# Mutations in a nanobody designed against a PTS system fructose IIA component

The target is the PTS system fructose IIA component from Erysipelotrichales.

Target sequence: MIGLVVATHGSLAEAFVDSGRLIVGNIGNVAQLGLFHGDSIEQFEIKIRRAIEQTDEGDGVIVLTDLLGGSPCNVSARAIGSLYKDRKLECFYGINLPIFLEAVTSRSFMDFDQLKEHMEKIFQDTYGVLSSKIRYSACEE

Starting nanobody, numbered sequentially along the chain: EVQLVESGGGVVQPGGSLRLSCVASRIDFILVLVAWYRQTPGNQRDWLATITLLGATAYADSVKGRFTVSRDNAKNTVYLQMNSLRPEDTALYYCRDLNRDYWGQGTLVTVSS

Co-folded model of the target and the binder:
């Protein structure tokens, strides 16, 4: 099973996993890491490296993070750079609940390259303006 | 407790088309990873197609090119469009939520002249 490491500012990683469990039930092989005020950036990098190593079952690991250029993202880039030679690794930033759920559920029948390609292709379709999809008066139909 | 509900089955002639629908019995249950199966009497349920939340699909060889799985997430509904139906497609059709392993009761499709 492809490993997932959710690394974010604050409690956001925990909230993704909690919402995921609410919607799909039990979720395996996912690590969640939050960076809080006063935390050591160096220690957070060690935690991310450890999470990659612990979730890698031989099928690769995808890191999911929030802000591009934020410490969780930058530290994830450094951790991946130190580990990528021996592993299948990739990082997506600016994640949302639809892309998280897709990663969690598609691991059951996609390999690393398939999942990475799928997530990259579909990501731009995970957000939008609601009125472009439905009319507010038609929601009751 | 959640049950899935299939609809849209019926009797059609060979070469005809049907569209099946799959919904959840509870409004608060979101269909995420859904598969379609079919069963003939005395046989195991055969996997036909799978669809992810964001529209990745896979098909059994027996139906590839004739069946299309799709979804409308605004309606929390999954569909199976069946075209070029043959007598051997006659079966009870089920949808299944793969994450929690919920099934529907099935909808009957009969293809006969």
């Amino acid at each position: 099973m492809i490993g997932l490491v959710v690394a974010t500012h604050g409690s956001l990683a925990e909230a993704f996993v909690d919402s995921g469990r609410l919607i799909v039930g039990n979720i395996g092989n996912v690590a969640q890491l939050g960076l809080f005020h006063g935390d050591s950036i160096e220690q957070f990098e060690i935690k991310i490296r450890r999470a990659i190593e612990q979730t890698d079952e031989g099928d690769g690991v995808i890191v999911l993070t929030d802000l591009l250029g934020g410490s969780p993202c930058n530290v994830s880039a450094r951790a991946i750079g130190s580990l990528y030679k021996d592993r299948k690794l990739e990082c997506f930033y600016g994640i949302n609940l639809p892309i998280f759920l897709e990663a969690v559920t598609s691991r059951s029948f996609m390999d690393f390259d398939q999942l990475k390609e799928h997530m990259e292709k579909i990501f731009q379709d995970t957000y939008g303006v609601l009125s472009s999809k439905i009319r507010y008066s038609a929601c009751e139909e | 407790e959640v049950q899935l509900v299939e609809s849209g089955g019926g009797v059609v002639q060979p070469g005809g088309s049907l569209r099946l629908s799959c919904v959840a019995s509870r409004i608060d249950f979101i269909l995420v990873l859904v598969a379609w199966y079919r069963q003939t009497p005395g046989n195991q349920r055969d996997w036909l197609a799978t669809i992810t939340l964001l529209g990745a699909t896979a098909y059994a060889d027996s139906v590839k090119g004739r069946f299309t799985v799709s979804r409308d997430n605004a309606k929390n509904t999954v569909y199976l469009q069946m075209n070029s139906l043959r007598p051997e497609d006659t079966a009870l059709y089920y949808c299944r939520d793969l994450n929690r392993d919920y099934w529907g009761q099935g909808t009957l499709v009969t293809v006969s002249s």

All structures and outcomes described here are computational predictions, and none has been tested experimentally.

## Step 1: V32T and A56Q

Combining V32T in CDR1 with A56Q in CDR2 is strongly disfavored by the calculation. In the starting nanobody, Val32 rests against target Val24 and Ala56 against target His118. The variant cannot be placed reliably, so its contacts are unknown. A hydroxyl may suit the nonpolar valine contact poorly, or glutamine may need more room than alanine.

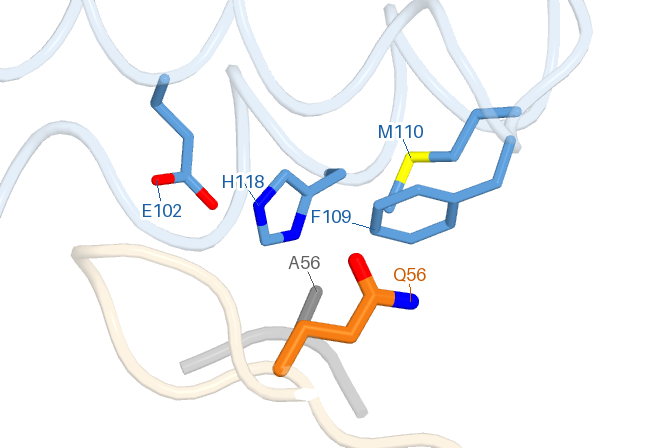
A56Q near target Glu102, Phe109, Met110 and His118, with the old side chain in gray, the new one in orange and target residues in blue. The close-ups each come from a single predicted structure, whose polar contacts are dashed; a bond that most other predictions lack is treated as absent in the text.

## Step 2: T52I, L54Q and R100T

With T52I, L54Q and R100T, predicted affinity is much lower. Originally, binder Thr52 hydrogen-bonds to target Glu102, Leu54 lies among target Pro98, Ile99, Glu102 and Ile122, and Arg100 in CDR3 hydrogen-bonds to the backbone of target Leu22. No dependable binding mode emerges. Isoleucine lacks threonine's hydroxyl, glutamine brings polarity to a largely hydrophobic patch, and threonine lacks arginine's reach; any of these could contribute.

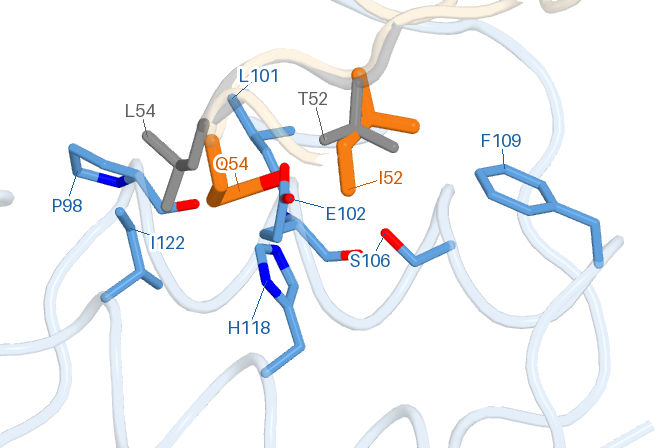
L54Q and T52I, laid onto the earlier design's pose, near target Pro98, Glu102, Phe109 and Ile122.

## Step 3: I30M and L33Y

The CDR1 mutations I30M and L33Y are predicted to be tolerated, without a gain, and the starting nanobody is kept. Binder position 30 makes no consistent contact with either side chain. Tyr33 preserves leucine's contact with target Thr105 and extends to Phe109, while binder Thr52 also reaches Thr105. An aromatic ring evidently fits here, although the added contacts bring no net benefit.

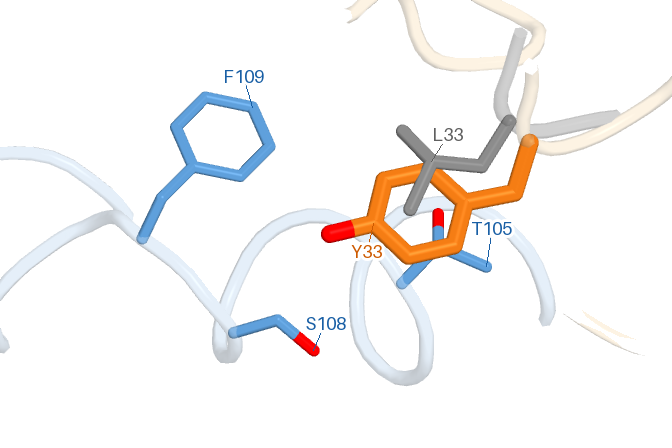
L33Y beside target Thr105, Ser108 and Phe109.

## Step 4: V32T and L54N

V32T paired with L54N underperforms severely in silico, and the complex is too uncertain to interpret. Both mutations put polar groups on binder side chains that meet hydrophobic ones, target Val24 for position 32, and Pro98, Ile99 and Ile122 for position 54. Burying such groups without hydrogen-bond partners is costly, which may explain the result.

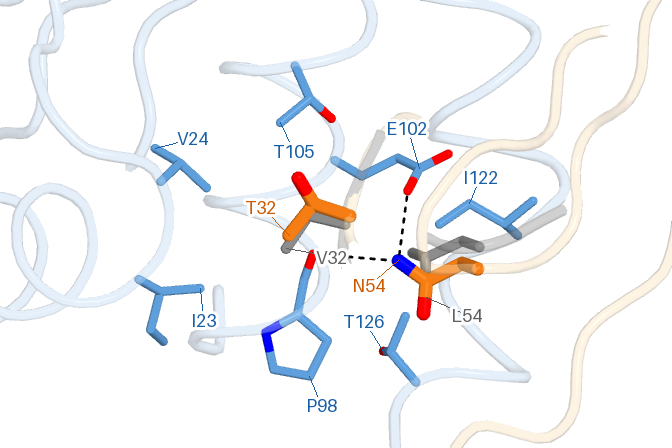
L54N and V32T with target Val24, Pro98, Glu102 and Ile122.

## Step 5: L33E and A56N

L33E and A56N together are expected to hurt binding badly. Binder Leu33 and Ala56 previously touched target Thr105 and His118, respectively, and the variant has no well-defined position on the target. Partly burying a glutamate could be unfavorable, as could enlarging residue 56, but the two effects cannot be separated.

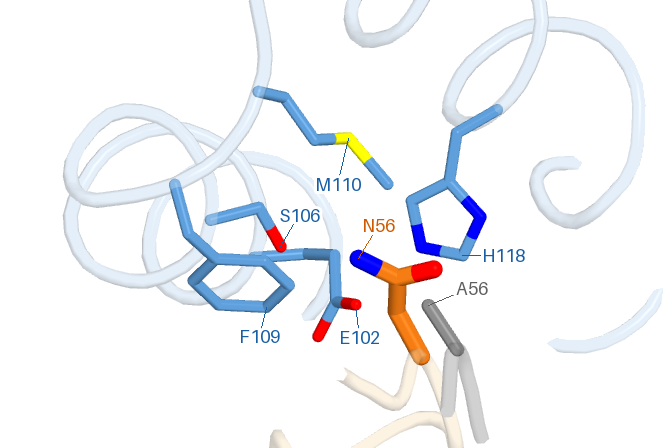
A56N near target Glu102, Ser106, Phe109, Met110 and His118.

## Step 6: L54F and R100K

L54F with R100K raises predicted affinity, and this variant becomes the best design so far. Binder Phe54 retains the contacts with target Pro98, Glu102 and Ile122, including the backbone hydrogen bond to Glu102, and trades Ile99 for Asp125 and Thr126. Lys100 stays against target Val24 but gives up the hydrogen bond to Leu22. Nearby, binder Thr52 gains target Thr105 and Ala56 gains Met110, while Leu53 loses Leu101. Broader coverage by the phenyl ring is a plausible cause, though neither mutation is tested alone.

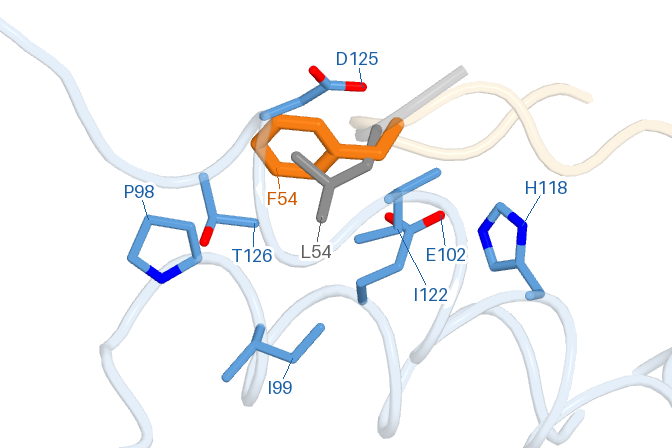
L54F among target Pro98, Ile99, Glu102, Ile122, Asp125 and Thr126.

## Step 7: L33E, F54L and A56S

The combination of L33E, F54L and A56S is predicted to be highly damaging, and no trustworthy complex results. It places a charge where binder Leu33 met target Thr105, removes the ring that reached target Asp125 and Thr126, and adds a hydroxyl where Ala56 lay against target Phe109, Met110 and His118. Leucine at 54 allowed a defined complex in the starting design, so suspicion falls more on the other mutations.

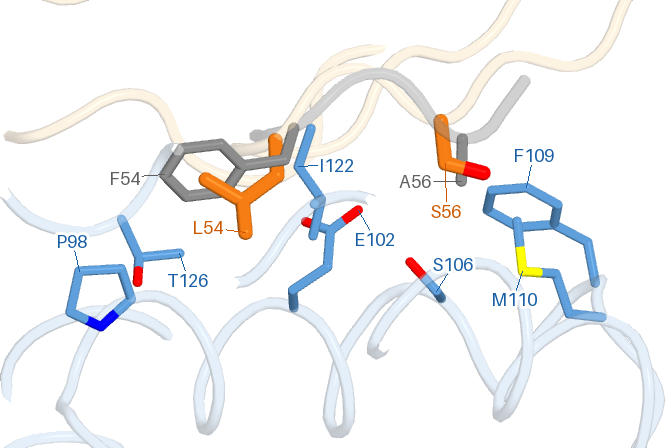
F54L and A56S near target Pro98, Glu102, Phe109, Met110 and Ile122.

## Step 8: L33T and T52Q

The calculation strongly disfavors L33T with T52Q. The shorter binder Thr33 only grazes target Thr105. Gln52 hydrogen-bonds to that residue's side chain and backbone, but the bond Thr52 made to target Glu102 is gone. Binder Ala56 also loses target Met110, and Ala58 loses Phe109. The new hydrogen bonds apparently cannot make up for the lost one and the looser packing.

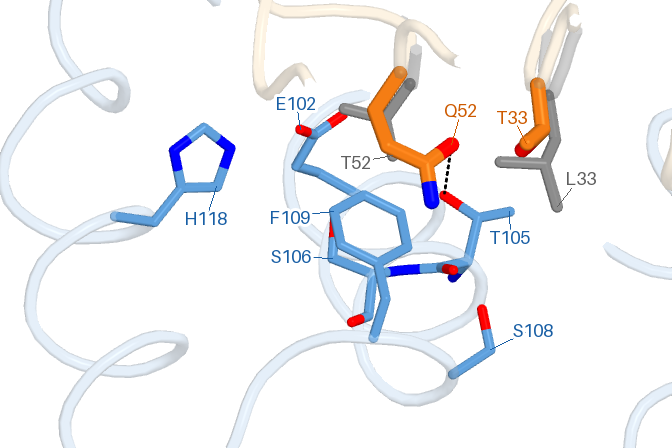
T52Q and L33T near target Glu102, Thr105, Ser106 and Phe109.

## Step 9: T52Y and A56P

Predicted affinity falls sharply with T52Y and A56P, and the nanobody's placement becomes uncertain. Binder Thr52 had bonded to target Glu102 while fitting against Thr105, Ser106 and Phe109, a space that may be too tight for tyrosine. Proline at 56, beside target Met110 and His118, restricts the backbone and could distort CDR2.

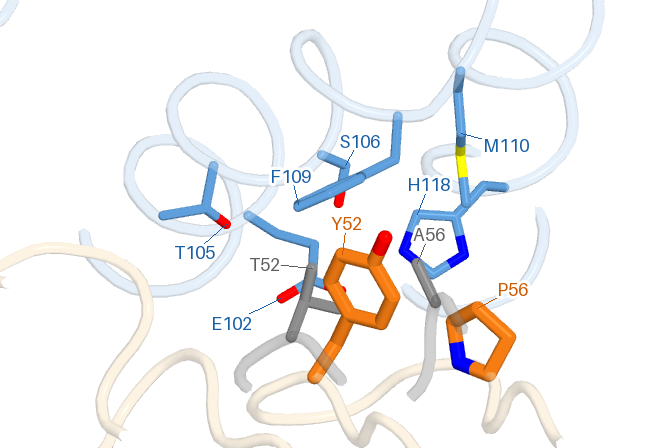
T52Y and A56P near target Glu102, Thr105, Phe109, Met110 and His118.

## Step 10: L33W, L53I and T57R

L33W, L53I and T57R together underperform by a wide margin in silico. Binder Trp33 spreads beyond target Thr105 to Ser108 and Phe109, but Ile53 no longer makes the backbone hydrogen bond to target Glu102, and Phe54 loses target Asp125. Arg57, like the threonine it replaces, merely brushes target Phe109. The bulky indole or the β-branched isoleucine may shift CDR2 away from its partners.

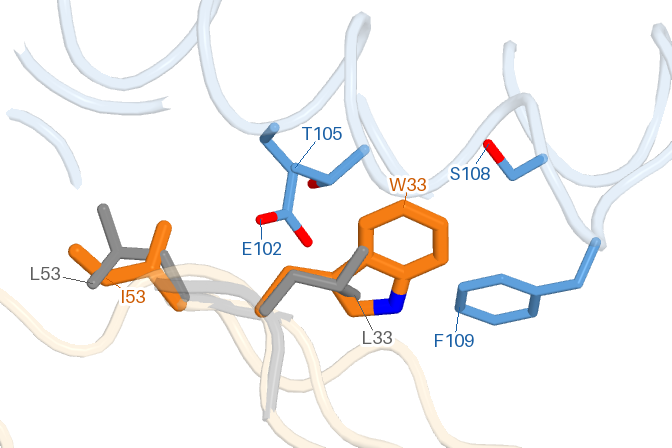
L33W and L53I beside target Glu102, Thr105, Ser108 and Phe109.

## Step 11: A56G and A58K

A56G with A58K is predicted to be advantageous, and both mutations are carried forward. Without alanine's methyl group, binder Gly56 only skims target Glu102, Phe109, Met110 and His118. Lys58 contacts target Phe109, as alanine did. The contacts do not explain the gain, though glycine might relax the loop, or lysine's long aliphatic segment might cover the ring better.

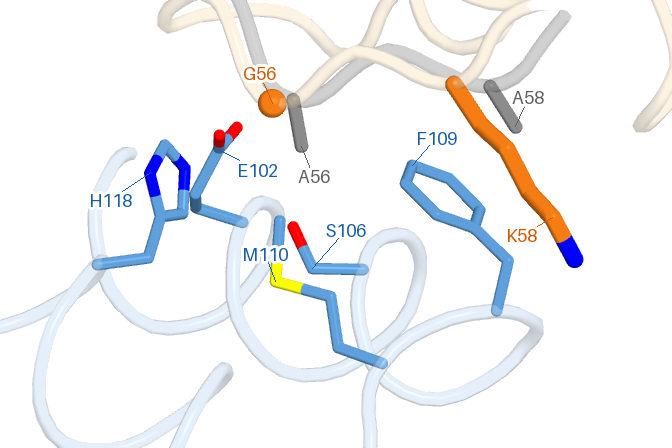
A56G and A58K near target Glu102, Phe109, Met110 and His118.

## Step 12: F54L and G56A

Restoring two original residues through F54L and G56A lowers predicted affinity. Binder Leu54 regains target Ile99 but loses Asp125 and Thr126, Ala56 settles against target Phe109 and His118, and Thr52 loses target Thr105. This supports keeping Phe54 and Gly56 as a pair, without showing which matters more.

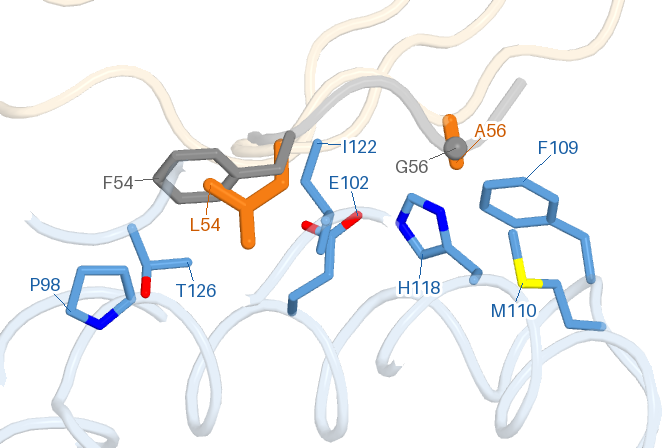
F54L and G56A near target Pro98, Glu102, Phe109, His118, Ile122 and Thr126.

## Step 13: D28G, L33F and K100F

The variant carrying D28G, L33F and K100F outperforms the best design so far in silico and replaces it. Binder position 28 has no stable contact before or after. Phe33 adds target Ser108 and Phe109 to the Thr105 contact, and Phe100 covers target Ile23, Val24 and Gly25, where lysine reached only Val24. A phenyl ring suits this nonpolar stretch and may account for the gain, although the three mutations are not separated.

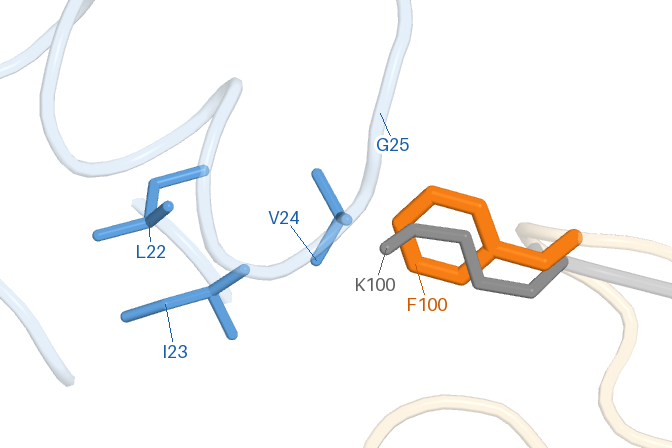
K100F beside target Leu22, Ile23, Val24 and Gly25.

## Step 14: G56S and N99A

G56S combined with N99A is expected to hurt binding considerably. Binder Ser56 hydrogen-bonds to target Glu102, Ser106 and His118 and touches Phe109, while Ala99 keeps asparagine's contact with target Val24. Binder Val32 gains target Ile23, and Phe33 loses target Ser108. These contacts offer no clear reason for so large a decline; serine may strain the loop, or Asn99 may help shape CDR3.

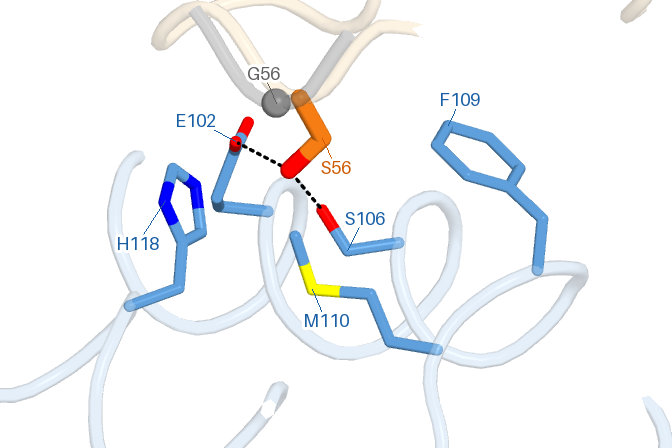
G56S among target Glu102, Ser106, Phe109 and His118.

## Step 15: V32R, L53H and F100Y

With V32R, L53H and F100Y, predicted affinity is far lower and no credible arrangement of the complex is found. Binder Val32 and Phe100 both lay against target Val24, so a large charged side chain and an extra hydroxyl are introduced at the same hydrophobic patch. Histidine at 53 could also disturb the backbone hydrogen bond to target Glu102.

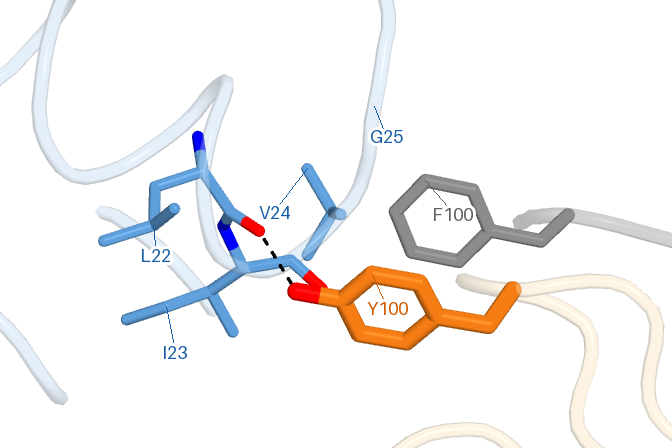
F100Y beside target Leu22, Ile23, Val24 and Gly25.

## Step 16: F33L and G55N

F33L with G55N leaves predicted affinity essentially unchanged, and neither mutation is adopted. Binder Leu33 retains target Thr105 but loses Ser108 and Phe109, while Thr50 picks up Phe109. Asn55, like glycine, makes only glancing contact with target Glu102 and His118. Together with step 3, this suggests that a ring at 33 is optional, and points tentatively to the other mutations of step 13 as the source of that gain.

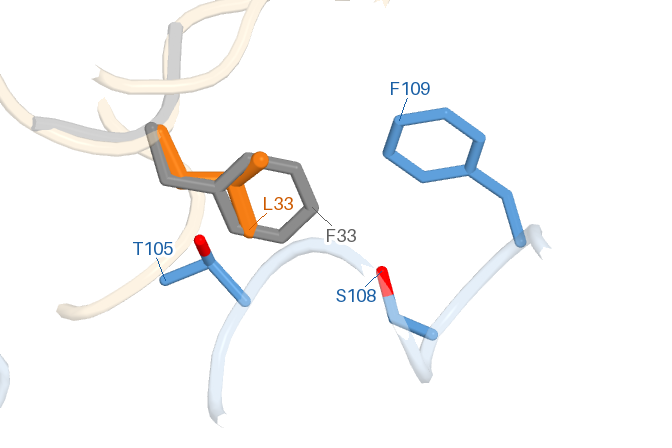
F33L beside target Thr105, Ser108 and Phe109.

## The design with D28G, L33F, L54F, A56G, A58K and R100F

The best design overall is that of step 13. Its predicted affinity is much higher than that of the starting nanobody, and its interface is modelled with confidence.

Final sequence: EVQLVESGGGVVQPGGSLRLSCVASRIGFILVFVAWYRQTPGNQRDWLATITLFGGTKYADSVKGRFTVSRDNAKNTVYLQMNSLRPEDTALYYCRDLNFDYWGQGTLVTVSS

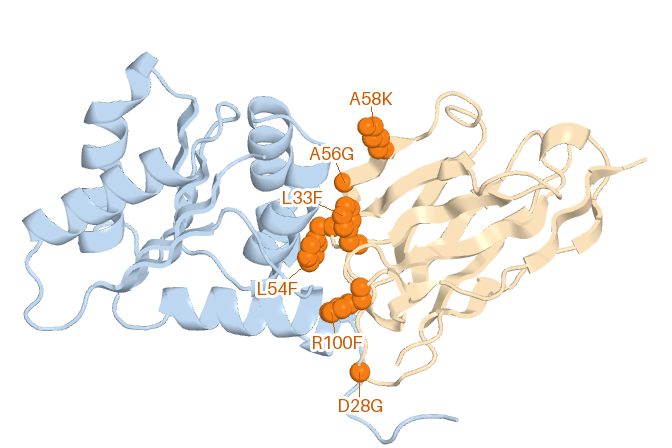
The final complex, with the target in pale blue, the binder in pale orange and side chains that differ from the start as orange spheres.

## What the predictions favor against this target

The predictions favor two hydrophobic anchors. Binder Phe54 covers the target surface around Pro98, Ile122 and Thr126, while Phe100, alongside Val32 and Asn99, covers the patch centered on target Val24. Target Glu102 is the main polar partner, bonded by binder Thr52 and the backbones of Leu53 and Phe54, so threonine at 52 and leucine at 53 are worth preserving.

Around target Thr105 and Phe109, binder position 33 accepts leucine, phenylalanine or tyrosine. Glycine at 56 with lysine at 58 is the preferred pairing, and every variant with a residue larger than alanine at 56 fares much worse.

The calculations argue against polar or charged replacements at binder positions 32 and 54, glutamate or threonine at 33, and larger side chains at 52. Since every step changes several residues, these preferences remain inferences. Additional contacts or hydrogen bonds do not ensure higher predicted affinity, particularly when an existing bond to target Glu102 is lost.